The target is bacterial 5-hydroxyisourate hydrolase.

Target sequence: MSLSTHVLDAVSGRPAAGVAVHLTDGAGTILATGHTDDDGRVRSFGTSLVAGIYRLRFDTGAYFTGRGVVGFYPEVVVAFEVTDADAHYHVPLLLSPYAYSTYRGS

Starting nanobody sequence: EVQLVESGGGLVQAGGSLRLSCAASGFTLGVLYTGWYRQAPGKQRVVVASIFGNGILYYPDSVKGRFTISRDNAKNTVYLQMNSLKPEDTAVYYCAKVLEDEDDEFHWGQGTQVTVSS

A model of the two together, with the target as the first chain:
């Protein structure tokens, strides 16, 4: 199984670089951490996941604060389910100060 | 190939209005996001109006109450109505879209110049 994410910043119209991202399992155990690169991506979390429910926590409040942008959300947490341990999962995030979107990436 | 074409820019006196259009073509995917951005000389490109796929709108304080984003899905066109224009609104205005695809990137038009004279 592989997992990736991509964070876009709707304020700048660019990828959101330097966003801290934490991967946890269903019990809240931290399995991996990373930061989005200059292209706004964490391409791999460096771990294999079995079937189950997981969460990605994006430290989006700190990101916007560091750029002088006032936003509503202190963080974004996206839950997803791994049903096929051989599949690739992509959990993207489009950020705005008072809204965010995630979708099933293709 | 995704193509976005802005139009409607020009020269206007302070206090005036302009309506920009962003015509889109070359895709069949859903649209997650459309934004209007501007870039003044020597400045970074920044958002001035947004509409998400679910209809949620965003405006920064600098334009709130003066600018209105709207869309006409039948024409695949998004508009920016700009009222009470000020010289500081002078910039190149761009539209951008994010689509439901695996590239999850901003697609940009070439821009249209808006100049507001005092």
């Amino acid at each position: 199984m592989s997992l990736s994410t991509h964070v876009l910043d709707a304020v700048s119209g660019r990828p959101a670089a330097g966003v801290a991202v934490h991967l946890t399992d269903g019990a809240g155990t931290i399995l991996a951490t990373g930061h989005t690169d200059d292209d706004g991506r964490v391409r791999s979390f460096g771990t294999s996941l079995v079937a189950g429910i997981y969460r990605l926590r994006f430290d989006t409040g700190a990101y916007f604060t560091g750029r002088g942008v006032v936003g509503f959300y202190p963080e974004v947490v996206v839950a997803f389910e791994v049903t096929d341990a051989d599949a690739h999962y992509h959990v993207p995030l489009l950020l705005s100060p008072y809204a965010y979107s995630t979708y099933r990436g293709s | 190939e995704v193509q976005l074409v802005e139009s409607g820019g020009g020269l206007v006196q302070a206090g005036g209005s302009l309506r920009l259009s962003c015509a889109a073509s070359g895709f069949t995917l859903g649209v997650l996001y459309t934004g209007w951005y501007r870039q003044a000389p020597g400045k970074q490109r920044v958002v001035v109006a947004s509409i998400f796929g679910n209809g949620i709108l965003y405006y920064p304080d600098s334009v709130k109450g003066r600018f209105t984003i709207s869309r006409d899905n039948a024409k695949n066109t998004v508009y920016l109505q700009m009222n009470s224009l000020k010289p500081e609104d002078t910039a190149v205005y761009y539209c951008a879209k994010v689509l439901e695809d695996e590239d999850d990137e901003f697609h940009w038009g070439q821009g249209t110049q808006v100049t507001v004279s005092s």

The structures and binding effects described here, however plausible, are computed rather than measured.

The first candidate pairs V98L with D104F, and the predicted call is no real difference from the start. The binder's L98 meets the target's L8 and L94, just as valine does. F104 gives up aspartate's hydrogen bonds to the target's H6 and H90 but reaches its nonpolar L8, P92, L93 and L94. Gains and losses may cancel, and the starting sequence remains the template, the best design so far on which each candidate is built.

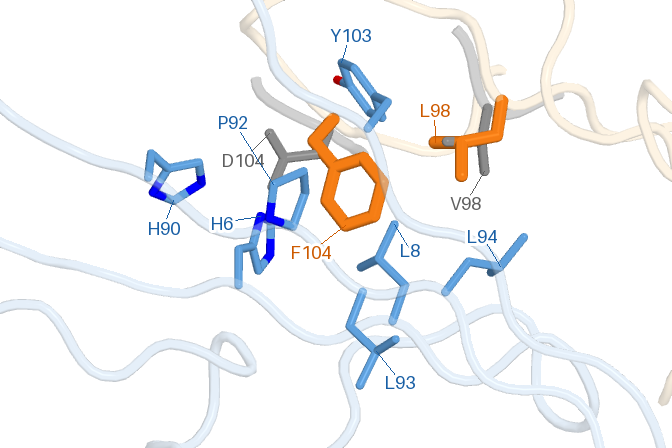
D104F and V98L near the target's H6, L8 and L94, with old side chains gray, new ones orange and target residues blue. Only one of the repeated predictions is pictured each time, with dashes for its possible hydrogen bonds; a bond that most other predictions lack is treated as absent in the text.

With Y33L and E102H, predicted affinity is higher than the template's. In the binder's CDR1, leucine keeps tyrosine's contacts with the target's A10 and L94, without the hydrogen bond to A10. In CDR3, H102 makes no lasting contact. Elsewhere, the binder's Q44 gains a hydrogen bond to target R14, and its F52 reaches target Y100. Neither substitution can be credited alone, and both enter the template.

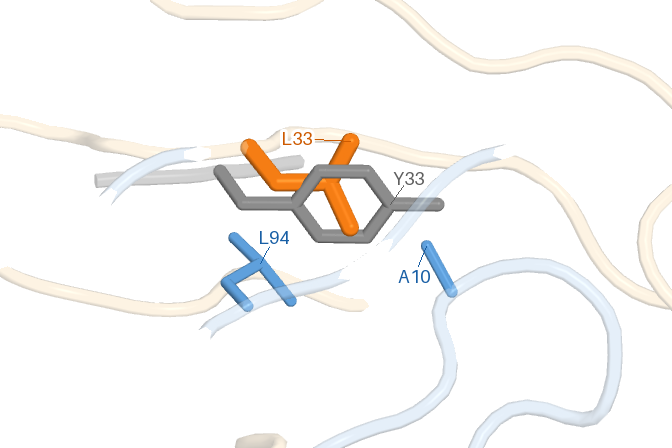
Y33L beside the target's A10 and L94.

If the binder takes on F52Y and F106Q, its engagement is expected to be severely impaired. In the template, F52 in CDR2 lies against the target's L94, S96, A99 and Y100, while F106 in CDR3 covers a patch running from L8 to R14. The candidate has no reliable bound structure, so blaming the added polarity is only an inference.

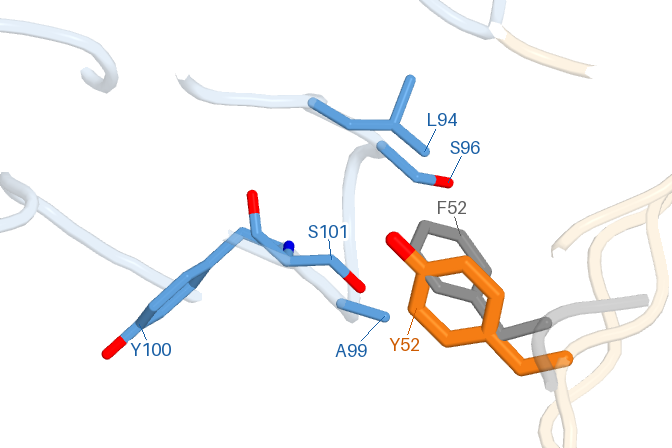
F52Y laid onto the template's pose, near the target's L94, S96, A99 and Y100.

D104M with F106G is a large loss for predicted binding. Methionine cannot reproduce aspartate's side-chain hydrogen bonds, and glycine leaves nothing where the binder's ring covers the target's L8, G13 and R14. This candidate cannot be placed with confidence either, and the missing ring is a plausible cause.

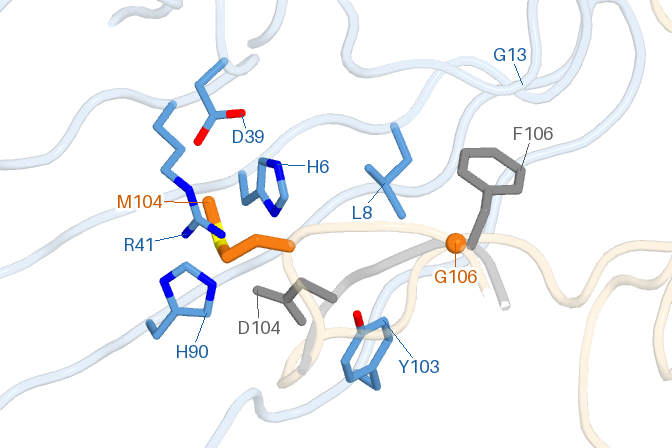
D104M and F106G laid onto the template's pose, near the target's H6, L8, G13 and H90.

For Y58M with D104Y, the computed call is worse. Tyrosine at binder position 104 adds contacts with the target's L8, P92 and L93 and a hydrogen bond to its L94 backbone. In CDR2, however, M58 only grazes target S96, whereas Y58 rests on V11 and P97. That loss may outweigh anything gained in CDR3.

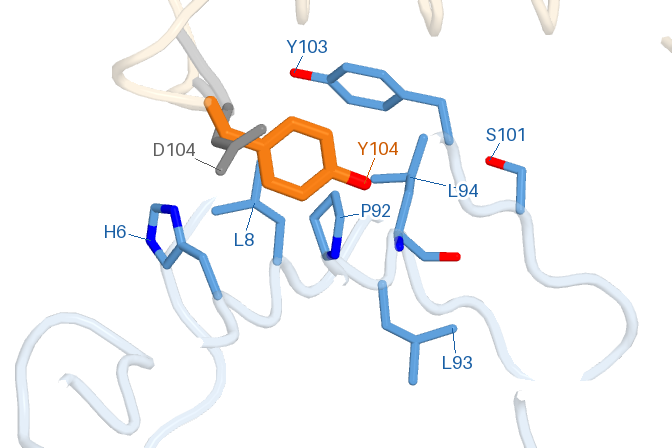
D104Y among the target's H6, L8, P92, L93 and L94.

The candidate carrying L32I and F52Y seems to have lower affinity than the template, as modelled. The binder's I32, in CDR1, keeps target Y103 and adds L94. Its Y52 forms a hydrogen bond to target S96 but loses L94 and Y100. The hydroxyl may draw the ring off its nonpolar seat, though the pair does not isolate that effect.

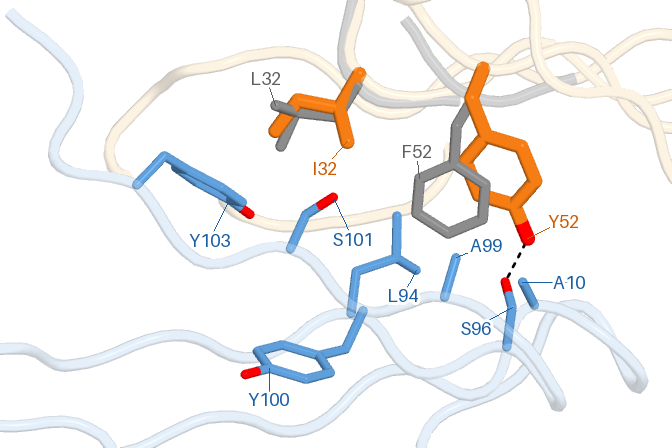
F52Y and L32I near the target's L94, S96, Y100 and Y103.

Giving the binder Y58H and D104R is predicted to impair engagement. H58 has no stable partner in place of the target's V11 and P97. The arginine lies against the target's P92 and Y103 but makes none of aspartate's hydrogen bonds to H6, H90 and Y103. Either change could account for the decline.

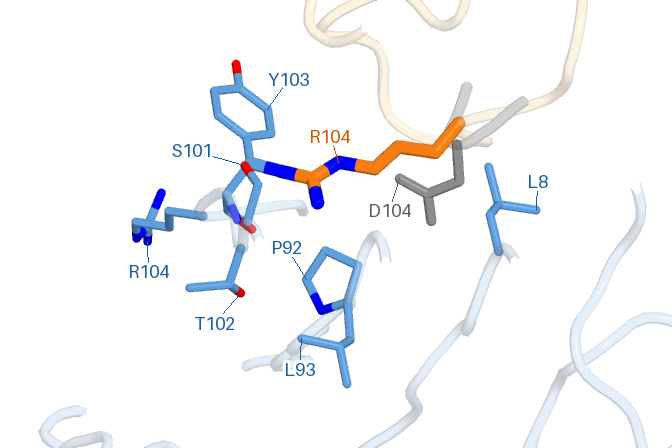
D104R near the target's L8, P92 and Y103.

V98Y alone is a loss for computed binding. This CDR3 position still touches the target's L8 and L94 and now reaches Y103, but the binder's L33 loses target A10 and its F106 loses target R14. The larger ring probably nudges its neighbors out of place, so an extra contact need not mean a better fit.

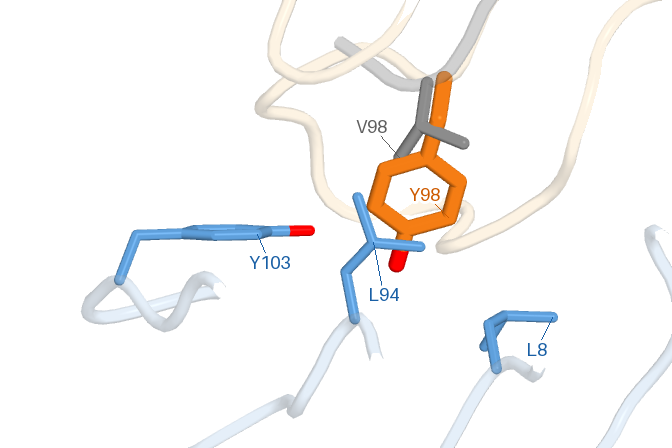
V98Y against the target's L8, L94 and Y103.

L32K with F52S draws a predicted call of far worse. The binder's K32 still leans on target Y103, but its S52 no longer holds the target's L94, S96, A99 or Y100. Serine is presumably too short to cover that surface, and placing a charge at position 32 may add to the cost.

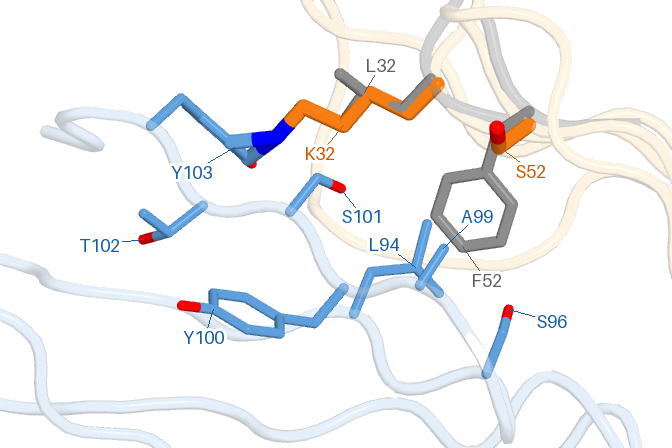
F52S and L32K near the target's L94, A99, Y100 and Y103.

With Y58I and D104K, modelled affinity falls far below the template's. I58 leaves the target's V11 and P97 and only brushes S96 and A99. K104 keeps a backbone hydrogen bond to target H6 but loses the bonds to H90 and Y103. The binder's F52 also slips off target S96 and Y100, suggesting that the disturbance spreads through CDR2.

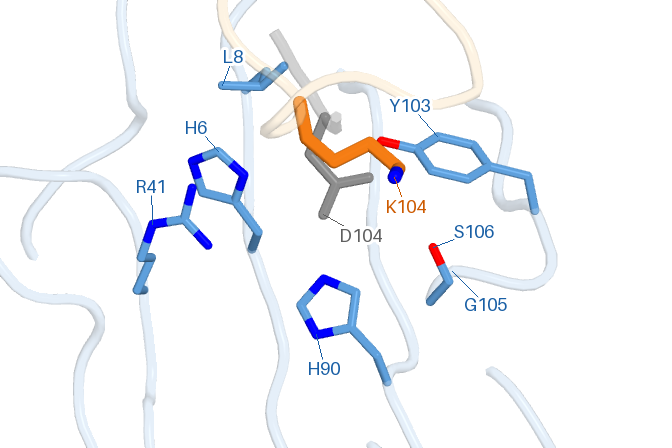
D104K near the target's H6, R41, H90 and Y103.

If the binder adopts D104T and F106K, its predicted engagement is greatly impaired. Threonine removes the carboxylate near the target's H6 and H90, and lysine puts a positive charge where a ring meets its L8 and R14. No trustworthy complex emerges, but charge beside a leucine and an arginine is a likely mismatch.

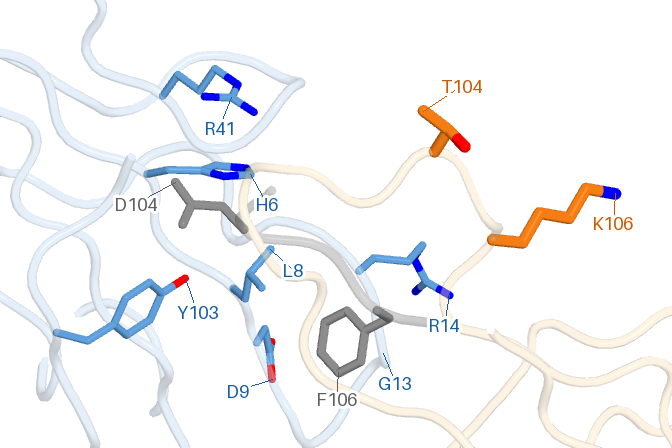
F106K and D104T laid onto the template's pose, near the target's H6, L8 and R14.

H102E with D104E is a gain for predicted binding. Binder position 102 returns to its starting glutamate and forms a hydrogen bond to target S106. E104, one carbon longer than aspartate, still bonds to the target's H6 and H90 and now also rests against H90 and P92. Either the added reach or the new bond could help, and both substitutions join the template.

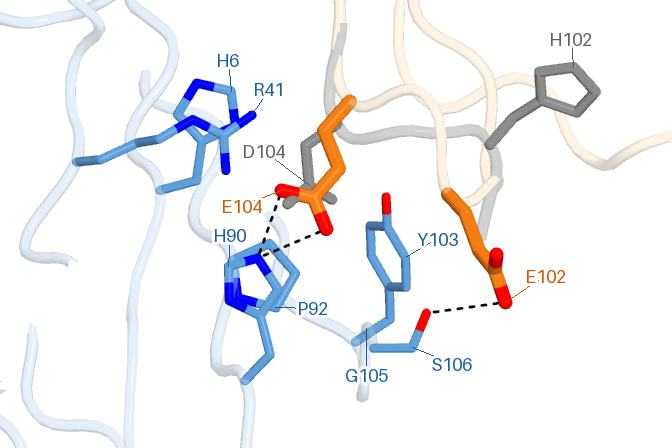
D104E and H102E near the target's H6, H90, P92 and S106.

For E104W, the computed call is worse. Tryptophan spreads over the target's P92 to L94 and S101 to Y103, but abandons H6 and H90. Meanwhile, the binder's L32 and V98 both lose target L94, and its E102 loses the bond to S106. The bulky ring appears to win its surface at the expense of other residues.

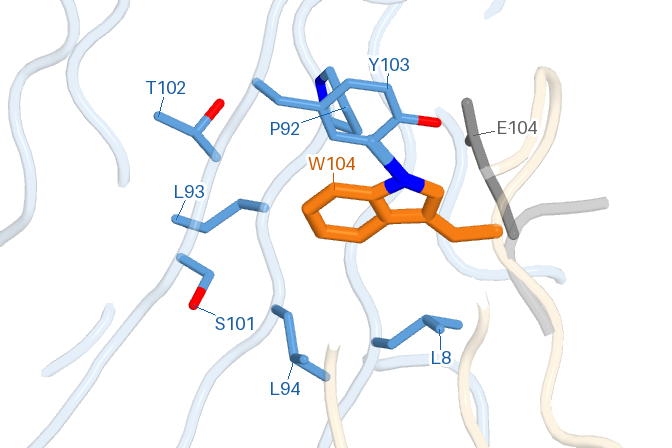
E104W beside the target's P92, L93, L94 and Y103.

The Y58M and E100D candidate has a lower predicted affinity than the template. M58 keeps the contact with target Y98 that tyrosine makes in this template, but loses P97. In the binder's CDR3, the shorter D100 hardly reaches target Y103, which E100 lies against. Both substitutions thin the interface, and either may be responsible.

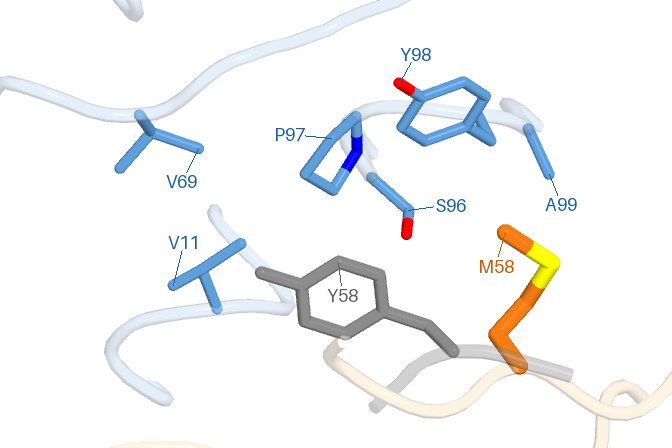
Y58M near the target's V11, P97 and Y98.

If the binder takes on G30P and E105K, its engagement is expected to be enhanced. The contacts do not explain why: position 30 in CDR1 has no consistent partner before or after, position 105 in CDR3 only skims target L8, and the binder's E102 loses its bond to target S106. Proline might stiffen the loop, or the charge reversal might help. Both substitutions are carried forward.

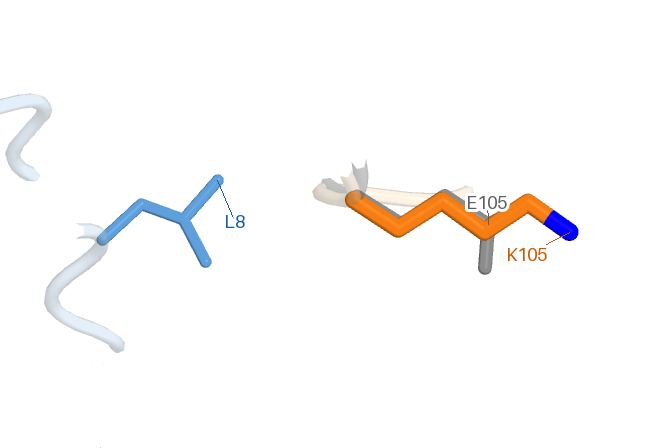
E105K beside the target's L8.

L32I with E104S is roughly neutral for predicted binding. I32 adds the target's L94 and S101 to its contact with Y103. S104 hydrogen-bonds to target H6 and touches L8, but lets go of H90 and P92. An acid at 104 may therefore be dispensable, although I32 could be compensating. The template stays as it is.

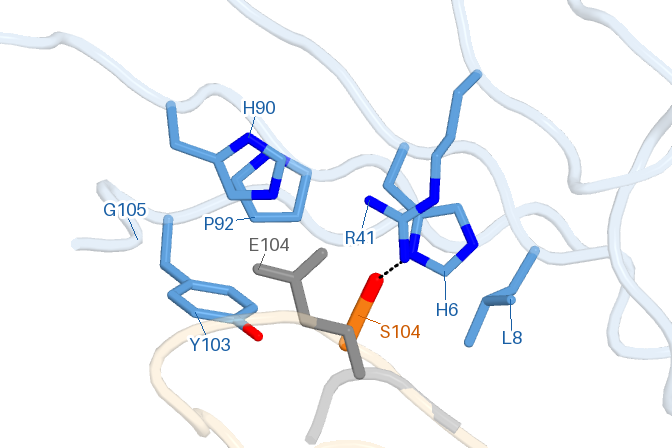
E104S near the target's H6, L8, H90 and P92.

For L32K with F106D, the predicted call is far worse. Both replace nonpolar binder side chains with charges, one facing target Y103 and the other the patch around L8 and G13. Burying those charges would probably be costly, but there is no dependable bound structure to inspect.

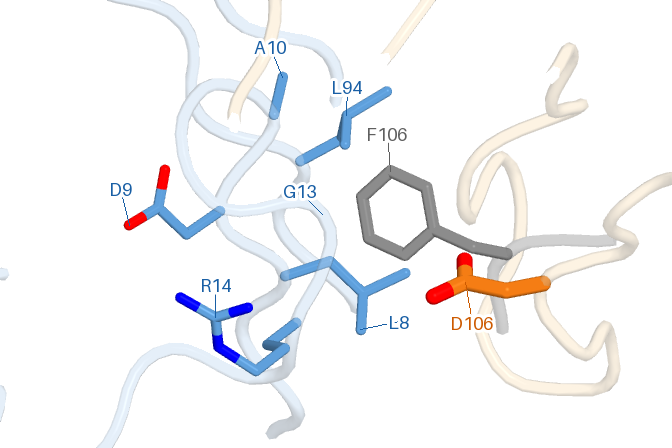
F106D laid onto the template's pose, near the target's L8, D9, G13 and R14.

With E104V alone, modelled affinity rises above the template's. Valine gives up glutamate's side-chain hydrogen bonds, bonds to target H6 through its backbone, and nestles against H6, L8, P92 and Y103. The binder's neighboring D103 now bonds to H6 too, and its E102 pairs backbones with target S106. A compact nonpolar group seems to suit this spot while neighbors do the polar work. V104 enters the template.

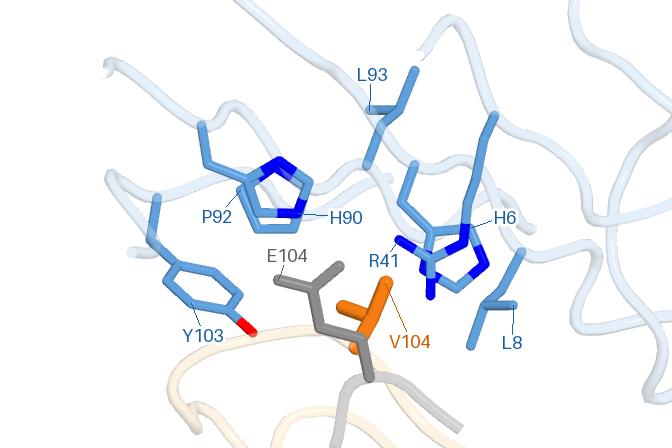
E104V among the target's H6, L8, P92 and Y103.

Introducing Y58L and F106L is expected to impair engagement sharply. L58 loses target P97, and L106 keeps the target's L8 and G13 but not R14. The binder's L32, L33 and F52 lose contacts as well. Being nonpolar is apparently not enough at one or both positions, where a broad ring may matter.

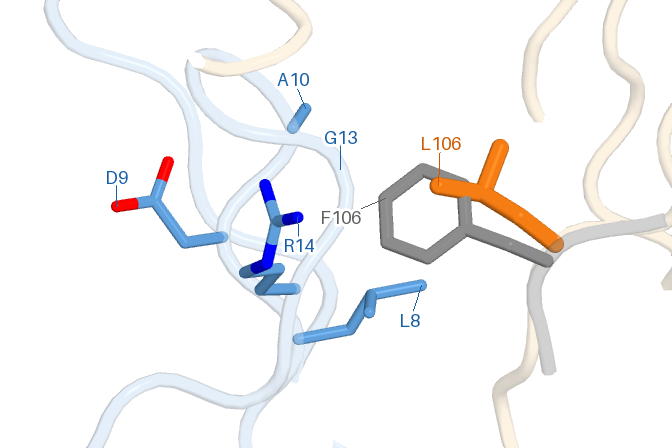
F106L near the target's L8, G13 and R14.

The best design overall carries G30P, Y33L, D104V and E105K relative to the start, and is predicted to bind far better, with a confidently modelled interface.

Final sequence: EVQLVESGGGLVQAGGSLRLSCAASGFTLPVLLTGWYRQAPGKQRVVVASIFGNGILYYPDSVKGRFTISRDNAKNTVYLQMNSLKPEDTAVYYCAKVLEDEDVKFHWGQGTQVTVSS

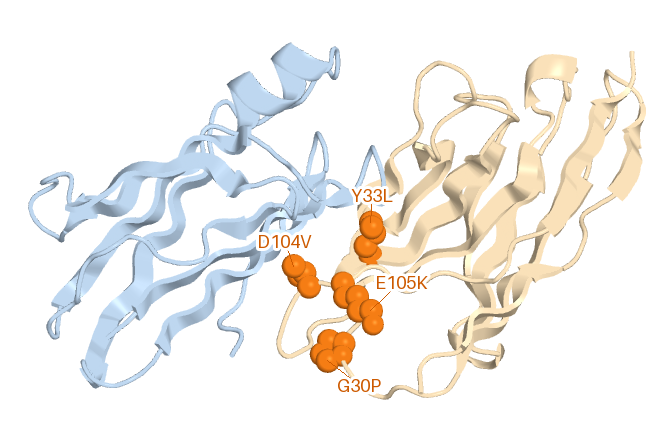
The final complex, with the target pale blue, the binder pale orange and side chains that differ from the start as orange spheres.

The predictions favor a binder with aromatic rings at three positions: F52 on the target's surface around L94, A99 and Y100, Y58 on its P97, and F106 on its L8, G13 and R14. Every candidate that replaces one fares worse, and far worse whenever F106 goes, though each also carries a second substitution. The binder's framework supplies hydrogen bonds from Y37 to target A10, V47 to target V11, and Q44 and R45 to target R14, with no alternatives tested there.

Between these anchors, the predictions favor modest nonpolar side chains on the binder: L32 against target Y103, L33 against A10, V98 against L94, and V104 among H6, L8 and P92. The binder's D103 then serves the polar needs of the target's H6, H90 and R41. They argue against crowding the interface with tyrosine at 98 or tryptophan at 104, and against trading the anchor rings for smaller or more polar groups. Less certainly, since those substitutions come only in pairs, they also disfavor positive charge at binder positions 32 and 104.